# Reshaping a nanobody against a mycobacterial ANTAR domain protein

The surface this nanobody covers is made of helices and an adjoining loop on an ANTAR domain-containing protein from Mycobacteriaceae. It mixes hydrophobic side chains with charged ones and exposed backbone. Every statement about binding here rests on computed structures and outcomes, with no experiment behind it.

Target sequence: ASAFSDLLSVLQSRGAIEQAKGALMGRVGCDAEQAWNILRRASQQFNVKLRELAVALIEHISGAPAEQPRTPARIAPDQPARTAARLLWSAMAESARPRGRSD

Starting nanobody: QVQLQESGGGLVQAGGSLRLSCAASGSISSEASMTWYRQAPGKQREWVATMFFLGLTLYASSVEGRFTLSRDNAKNTVYLQMNSLKPEDTAVYYCNLNQNGRNYWGQGTQVTVSS

Predicted complex (target, then binder):
């Protein structure tokens, strides 16, 4: 396969879902399967599409629009997805801080 | 202002059970969540379980099937029922309430599981 085709495949495979899983793994200290379950169950409970939740989560963490492939199917999360992302991320405090640190 | 009071920790033999409580005082949002963490000596704090008051519960793989979250809305209290306890469950357990972008922490309760 061409070097360009291989690079494009790598970039496309690092979608927002994989980035969101990685962020949850780092914040919670869980493995990838558990991070996936967290995202899936949160998507179902908050009634938001999984890719929208993942994009909204990455945008919440970074404070900037999420990088997405330059495809026609770019995602702009709506308010419900952004709210779900904030609730999910806020609920999971950094594992290294037991108390006394609000915000 | 929210304050949390943890209780229910103690010493128990392996295979036994304990029930931890985290009671919240003050105004509690329906969008709030309550999370149990634990920390053993010399280890990083570990996520245990989270209850979203909107109706989602999540468990770490190491405790799923043995630990169960439940809630008494009338008392603003979340319970962690810990069954089939193992020595590796020995830790200080911390309750965290998250609402309106803020985290509130309890002081922790010691759980010690002897073999």
């Amino acid at each position: 396969a061409s070097a360009f085709s291989d690079l494009l495949s790598v970039l496309q495979s690092r979608g927002a879902i994989e980035q969101a899983k990685g962020a949850l793994m780092g914040r919670v200290g869980c493995d990838a399967e558990q991070a996936w379950n967290i995202l899936r169950r949160a998507s179902q409970q908050f009634n938001v599409k999984l890719r929208e939740l993942a994009v909204a989560l990455i945008e919440h963490i970074s404070g900037a629009p999420a990088e997405q492939p330059r495809t026609p199917a770019r995602i702009a999360p709506d308010q419900p997805a952004r709210t779900a992302a904030r609730l999910l991320w806020s609920a999971m405090a950094e594992s290294a801080r037991p108390r006394g640190r609000s915000d | 202002q929210v304050q949390l009071q943890e209780s229910g920790g103690g010493l128990v033999q392996a295979g036994g059970s304990l029930r931890l409580s985290c009671a919240a005082s003050g105004s509690i949002s329906s969008e709030a969540s309550m999370t149990w963490y634990r920390q053993a000596p010399g280890k990083q704090r570990e996520w245990v379980a989270t209850m979203f008051f909107l109706g989602l519960t999540l468990y770490a793989s190491s405790v799923e099937g043995r630990f169960t979250l439940s809630r008494d809305n009338a008392k603003n209290t979340v319970y962690l029922q810990m069954n089939s306890l193992k020595p590796e469950d020995t830790a200080v357990y911390y309750c965290n309430l998250n609402q309106n972008g803020r985290n509130y922490w309890g002081q922790g309760t010691q759980v010690t599981v002897s073999s």

Numbering runs sequentially along each chain rather than following an antibody scheme. Initially, the nanobody's CDR2 loop lies against target residues from Ile38 to Phe46, CDR1 and CDR3 meet the helix around Ala91, and the framework follows the loop out to Pro98.

Every mutation is in the nanobody. Each mutant is built on and compared with the baseline, the best design so far.

## Tyrosine in place of Phe52, glutamine in place of Leu56, lysine in place of Asn103

Phe52 rests on the target's Phe46, Leu88 and Ala91, and Leu56 on its Arg41, Ala42 and Gln45. Asn103 only grazes the target's Ala93.

Computed binding goes down sharply, and no reliable complex is predicted. Adding polar groups at two hydrophobic contacts may be costly, since burial strips away their water, but the three mutations cannot be judged separately.

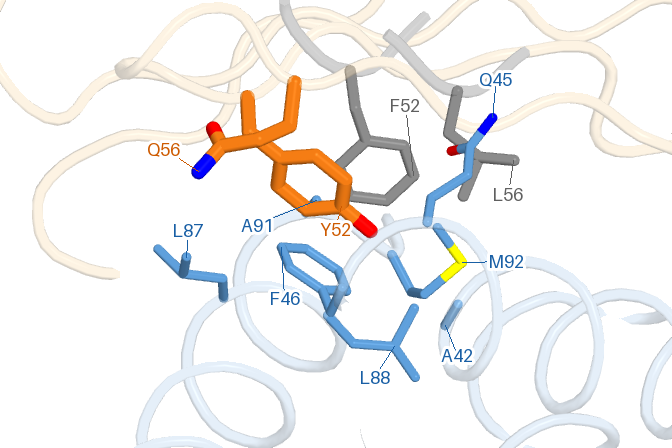
Tyrosine in place of Phe52 and glutamine in place of Leu56 near target Gln45, Phe46 and Leu88, with old side chains gray, new ones orange and target residues blue. In every panel, a dashed line is a polar contact in that particular model; the text goes by what most predictions agree on, which may be fewer bonds.

## Glutamate in place of Leu56

This mutation alone puts a negative charge where leucine lies against the target's Arg41, Ala42 and Gln45.

Computed binding goes down, leaving the nanobody's placement uncertain. A nearby arginine does not guarantee a salt bridge, and a carboxylate probably makes a poor cover for the target's Ala42.

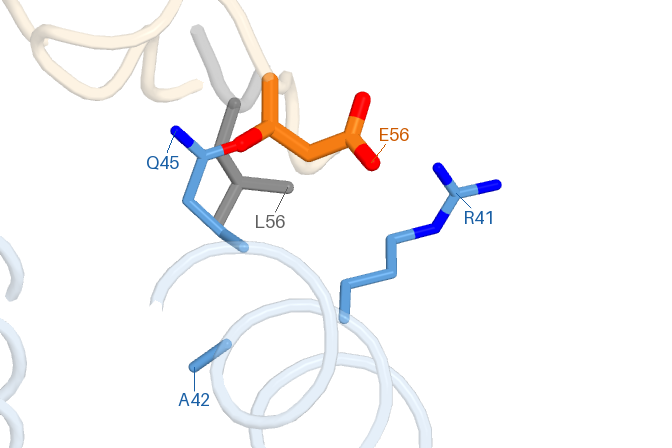
Glutamate in place of Leu56, with target Arg41, Ala42 and Gln45.

## Phenylalanine in place of Leu58, arginine in place of Asn98

Leu58 contacts the target's Ile38 and Arg41. Asn98 sits against the target's Ser90 and Ala91, hydrogen bonding to the Ser90 backbone.

The pair sends computed binding down, with no trustworthy structure to inspect. Both replacements are larger, and this baseline may lack room for one or both.

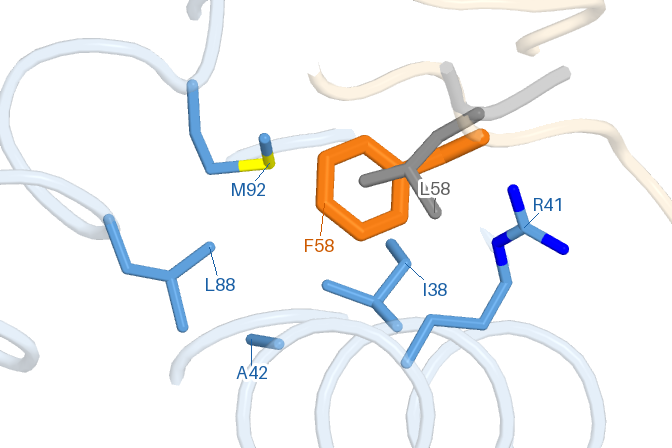
Phenylalanine in place of Leu58, near target Ile38, Arg41 and Leu88.

## Glycine in place of Ser33, methionine in place of Phe52, phenylalanine in place of Leu58

Ser33 brushes the target's Ala91. Phe52 lies on the target's Phe46, Leu88 and Ala91, and Leu58 on its Ile38 and Arg41.

Computed binding goes up by a wide margin, and all three mutations enter the baseline. Met52 keeps the old partners and adds the target's Leu87, while Phe58 reaches from Ile38 to Leu88 and Met92. Gly33 still only skims Ala91, and the nanobody's Leu54 shifts from target Phe46 to Leu87. Flexible methionine and tiny glycine may let the new ring settle between the helices, though no mutation earns the credit alone.

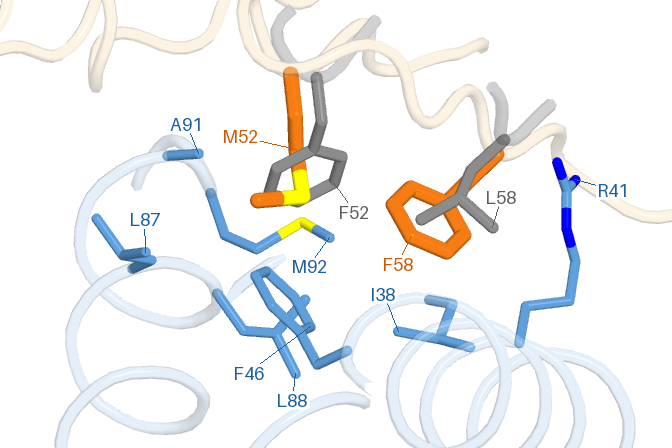
Methionine in place of Phe52 and phenylalanine in place of Leu58, among target Ile38, Phe46, Leu87, Leu88 and Met92.

## Leucine in place of Gly33, methionine in place of Leu54

Gly33 makes slight contact with the target's Ala91, and Leu54 leans on its Leu87.

Here computed binding goes down steeply, and the model offers no dependable arrangement. Methionine is a mild substitute for leucine, so crowding at position 33 is the likelier, though unproven, cause.

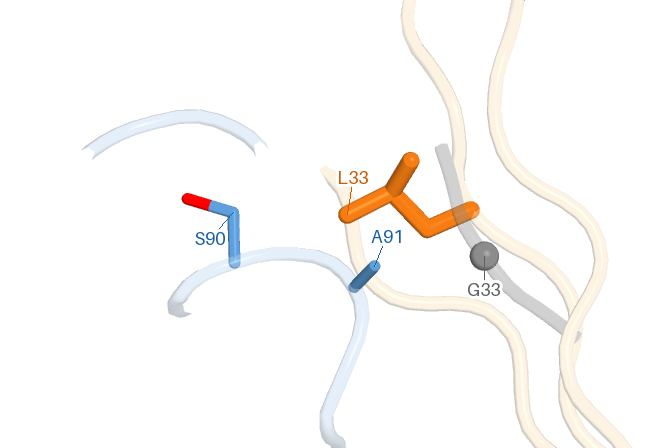
Leucine in place of Gly33, beside target Ser90 and Ala91.

## Arginine in place of Gly33, tyrosine in place of Phe58, valine in place of Asn98

Gly33 skims the target's Ala91, Phe58 contacts its Ile38, Leu88 and Met92, and Asn98 now hydrogen bonds to its Met92 backbone.

Computed binding goes far down, without a credible complex. Arginine's bulk, tyrosine's hydroxyl in a greasy site and valine's lack of a hydrogen-bonding side chain could each contribute.

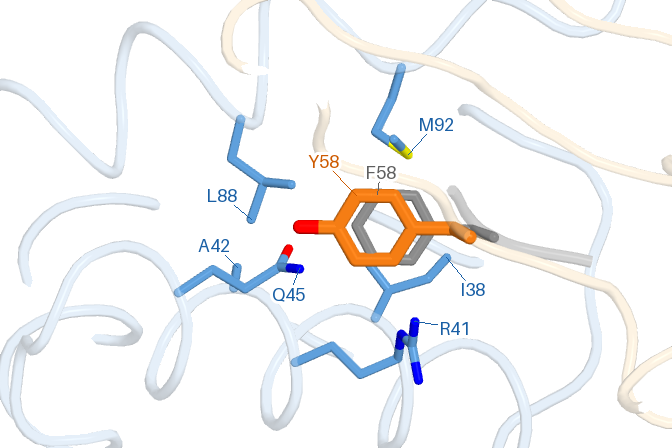
Tyrosine in place of Phe58, with target Ile38, Leu88 and Met92.

## Histidine in place of Ala32, aspartate in place of Gly33

Both of these small CDR1 residues lie at the edge of the target's Ala91.

With the two enlarged, computed binding goes down heavily and the docking is unresolved. Leucine, arginine and aspartate at position 33 have all accompanied large losses. That points to size more than charge, although none comes alone.

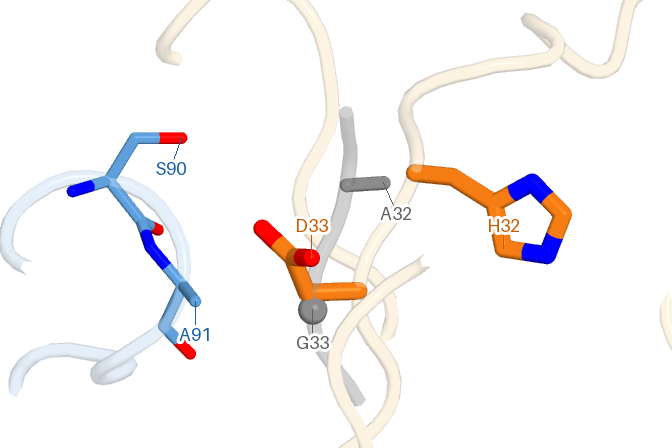
Histidine in place of Ala32 and aspartate in place of Gly33, near target Ser90 and Ala91.

## Histidine in place of Leu56

In the current baseline, Leu56 touches the target's Ala42 and Gln45.

Computed binding goes up, and His56 is carried forward. It hydrogen bonds to the target's Gln45 and lies against both Gln45 and Phe46. Elsewhere, the target's Arg41 gains a salt bridge with the nanobody's Glu64 and loses a hydrogen bond to its Thr57 backbone. Histidine probably suits this partly polar rim because it offers a flat packing surface and polarity without glutamate's negative charge.

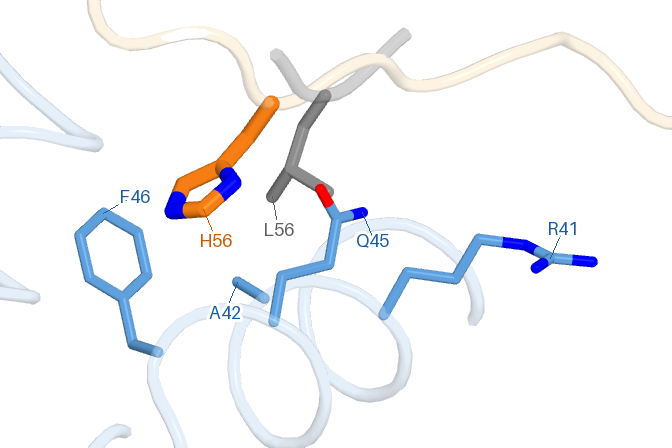
Histidine in place of Leu56, with target Ala42, Gln45 and Phe46.

## Lysine in place of Thr57, arginine in place of Asn98

Thr57 hydrogen bonds through its backbone to the target's Gln45. Asn98 rests on the target's Met92 and bonds to that residue's backbone.

Together they make computed binding go up, and both join the baseline. Lys57 keeps the backbone bond. Arg98 stretches over the target's Ala91 and Met92 and forms a salt bridge with Glu94. This plausibly outweighs its closeness to the target's like-charged Arg27, along with the loss of the nanobody's His56 hydrogen bond and Trp105 contact with target Pro98.

Phe58 and Arg98, which lowered computed binding on the starting design, are now both present. A mutation's value evidently depends on its surroundings.

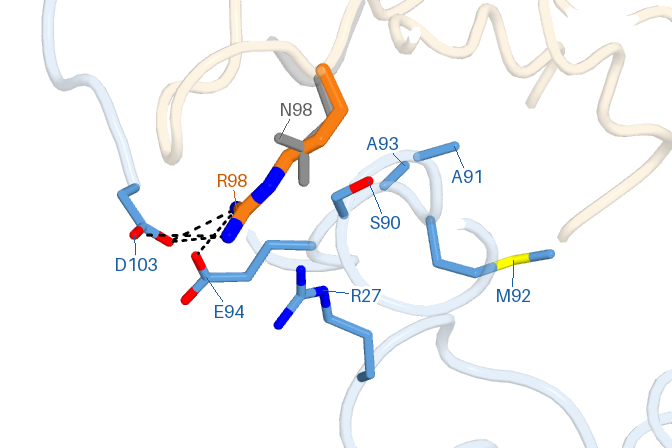
Arginine in place of Asn98, near target Arg27, Ala91, Met92 and Glu94.

## Methionine in place of Glu31, isoleucine in place of Phe58, alanine in place of Asn103

Glu31 forms a salt bridge with the target's Arg86 and touches Leu87. Phe58 now spans the target's Ile38, Arg41, Ala42, Leu88 and Met92, while Asn103 hydrogen bonds to the side chain and backbone of its Glu94.

Computed binding goes down a long way, and no convincing complex emerges. The mutant gives up a charge pair, a broad ring and an amide at once, and any of these could matter.

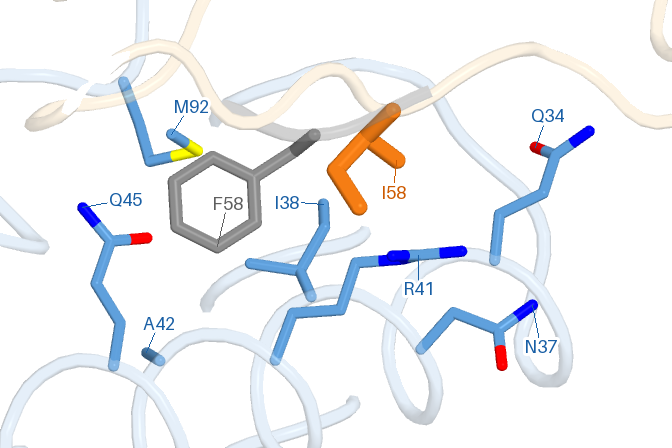
Isoleucine in place of Phe58, near target Ile38, Arg41, Ala42 and Met92.

## Proline in place of Gly55, tryptophan in place of Phe58, leucine in place of Arg102

Gly55 grazes the target's Gln45, and Phe58 occupies the site between its Ile38 and Met92. The nanobody's Arg102 brushes the target's Ser102 and Asp103.

For this mutant, computed binding goes down. Trp58 keeps the ring's partners and adds a hydrogen bond to the target's Ile38 backbone. Pro55 stays marginal, and Leu102 finds no lasting partner. However, the nanobody's Met52 loses target Leu88, and its Arg45 loses a bond to the target's Ser95 backbone. The larger ring or rigid proline may displace neighboring residues.

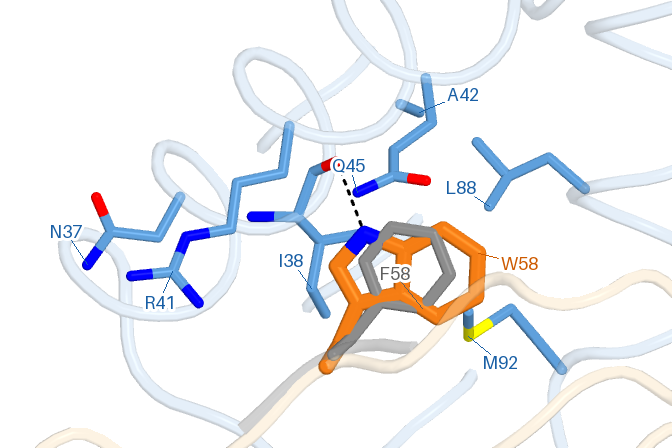
Tryptophan in place of Phe58, among target Ile38, Arg41, Leu88 and Met92.

## Arginine in place of Gly33, aspartate in place of Leu54

Gly33 sits just within reach of the target's Ala91, and Leu54 covers its Leu87.

Computed binding goes down drastically, with no well-defined placement. Crowding at position 33 is again suspect, and a short, charged aspartate is unlikely to cover a leucine well.

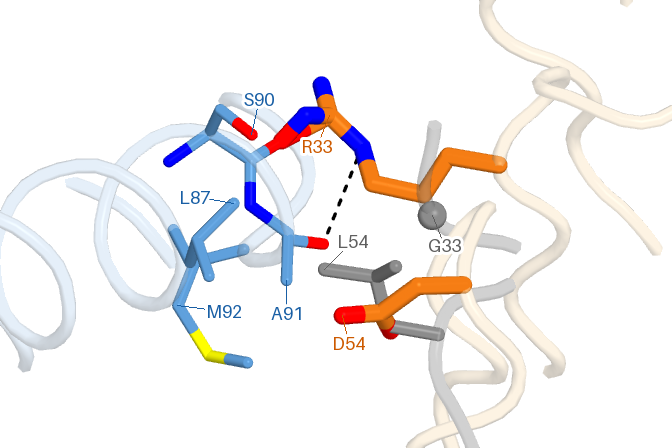
Arginine in place of Gly33 and aspartate in place of Leu54, near target Leu87 and Ala91.

## Tyrosine in place of Phe58, aspartate in place of Asn96, glycine in place of Arg98

Phe58 sits in its site between the target's helices, and Asn96 touches the target's Ala93. Arg98 covers the target's Ala91 and Met92 and pairs with Glu94.

The result is that computed binding goes far down. Tyr58 and Asp96 retain their predecessors' partners, but Gly98 merely brushes the target's Ser90 and Ala91. The salt bridge disappears, and the nanobody's Asn103 also lets go of Glu94, although its Trp105 regains target Pro98. Losing the hold on Glu94 is the most visible explanation.

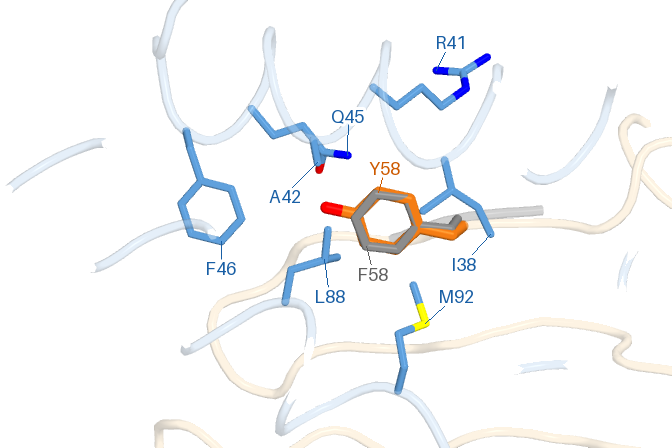
Tyrosine in place of Phe58, with target Ile38, Arg41, Leu88 and Met92.

## Arginine in place of Leu54, tryptophan in place of Asn103

Leu54 lies on the target's Leu87, while Asn103 packs against and hydrogen bonds to its Glu94.

Computed binding goes down. Arg54 and Trp103 still touch those residues, but the hydrogen bonds from position 103 vanish, as does the one from the nanobody's Arg45 to the target's Ser95 backbone. Bulk seems a poor trade for these bonds, though the charge beside Leu87 may also cost something.

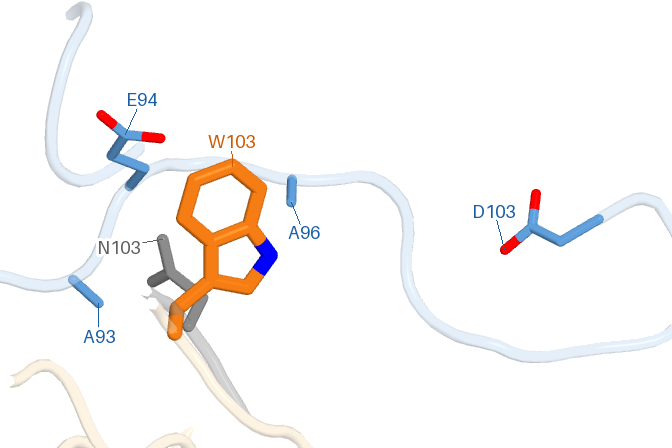
Tryptophan in place of Asn103, near target Ala93 and Glu94.

## Leucine in place of His56, aspartate in place of Gly101

His56 rests against the target's Gln45 and Phe46, whereas Gly101 has no consistent partner.

Computed binding holds about level, so the baseline stays. Leu56 contacts the target's Ala42, Gln45 and Phe46, Asp101 remains unengaged, and the nanobody's Lys57 loses its backbone bond to Gln45. Histidine's earlier advantage may have faded when its own hydrogen bond was lost, though Asp101 could mask a difference.

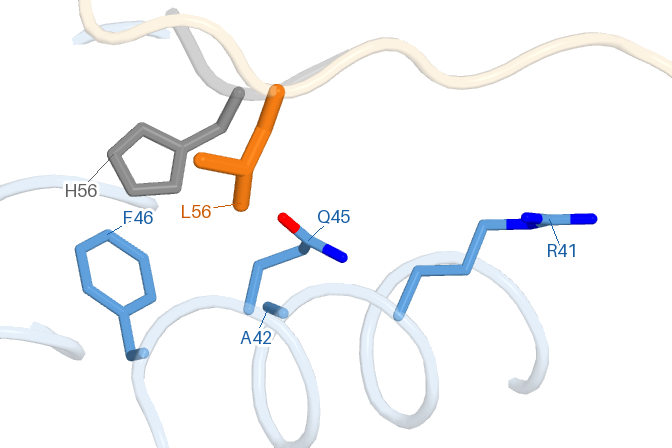
Leucine in place of His56, with target Ala42, Gln45 and Phe46.

## Asparagine in place of Arg98

This restores the starting residue where arginine covers the target's Ala91 and Met92, pairs with Glu94 and approaches Arg27.

From this one mutation, computed binding goes down sharply. Asn98 touches the target's Met92 and bonds to its backbone, but makes no salt bridge. Because Lys57 stays, the comparison isolates arginine's value in this baseline, which probably comes from its reach and positive charge.

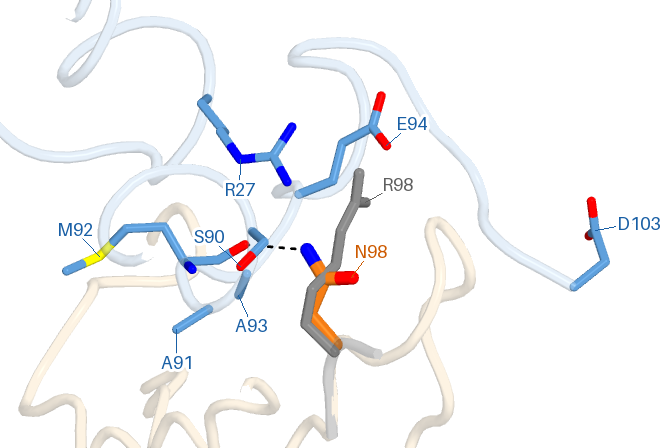
Asparagine in place of Arg98, near target Arg27, Met92 and Glu94.

## Serine in place of Thr50, glutamine in place of Asn103

Thr50 touches the target's Met92, and Asn103 bonds to both the backbone and side chain of its Glu94.

Computed binding is essentially unchanged, and neither mutation is kept. Ser50 still meets Met92, and Gln103 retains packing and the backbone bond at Glu94. The nanobody's Phe58 and Arg98 lose Met92, while its His56 regains a bond to target Gln45 and Arg98 packs against target Arg27. These small shifts appear to balance.

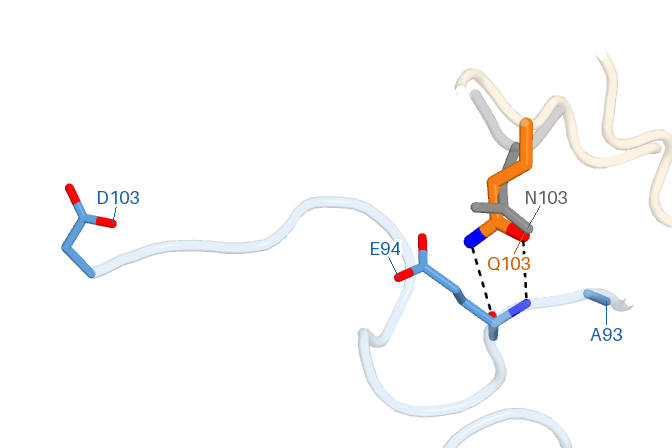
Glutamine in place of Asn103, near target Ala93 and Glu94.

## What this target wants from a binder

The best design carries Gly33, Met52, His56, Lys57, Phe58 and Arg98. Its computed binding is far above the starting nanobody's, and its interface is predicted with confidence.

Best design: QVQLQESGGGLVQAGGSLRLSCAASGSISSEAGMTWYRQAPGKQREWVATMMFLGHKFYASSVEGRFTLSRDNAKNTVYLQMNSLKPEDTAVYYCNLRQNGRNYWGQGTQVTVSS

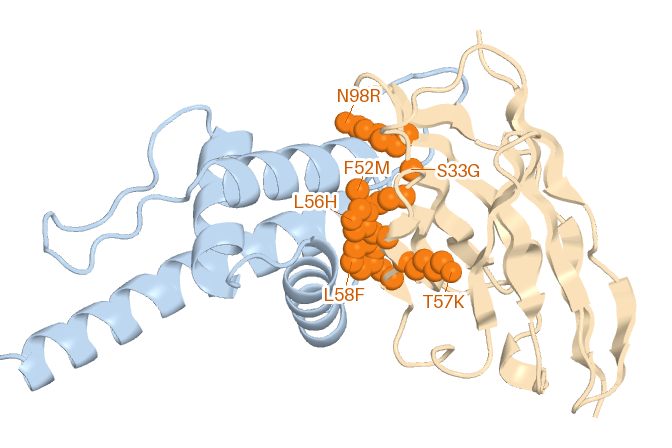
The whole final complex, with the target pale blue, the nanobody pale orange and side chains that differ from the start as orange spheres.

The predictions favor a hydrophobic center: flexible methionine at binder position 52 against the target's Phe46, Leu87, Leu88 and Ala91, phenylalanine at 58 between its Ile38 and Met92, and leucine at 54 over its Leu87. Glycine is favored at 33. These preferences all come from combined mutations.

Around that center, the predictions favor complementary charges and hydrogen bonds. The clearest case is binder Arg98 reaching the target's Glu94, supported by an amide side chain at 103. Binder Glu31 and Glu64 pair with target Arg86 and Arg41, though neither is tested alone. At 56, histidine or leucine can cover the target's Gln45 and Phe46.

The predictions argue against glutamate at 56 and shortening Arg98. More tentatively, they discourage bulk at 33, charge at 54, and replacing Phe58 with isoleucine, tyrosine or tryptophan.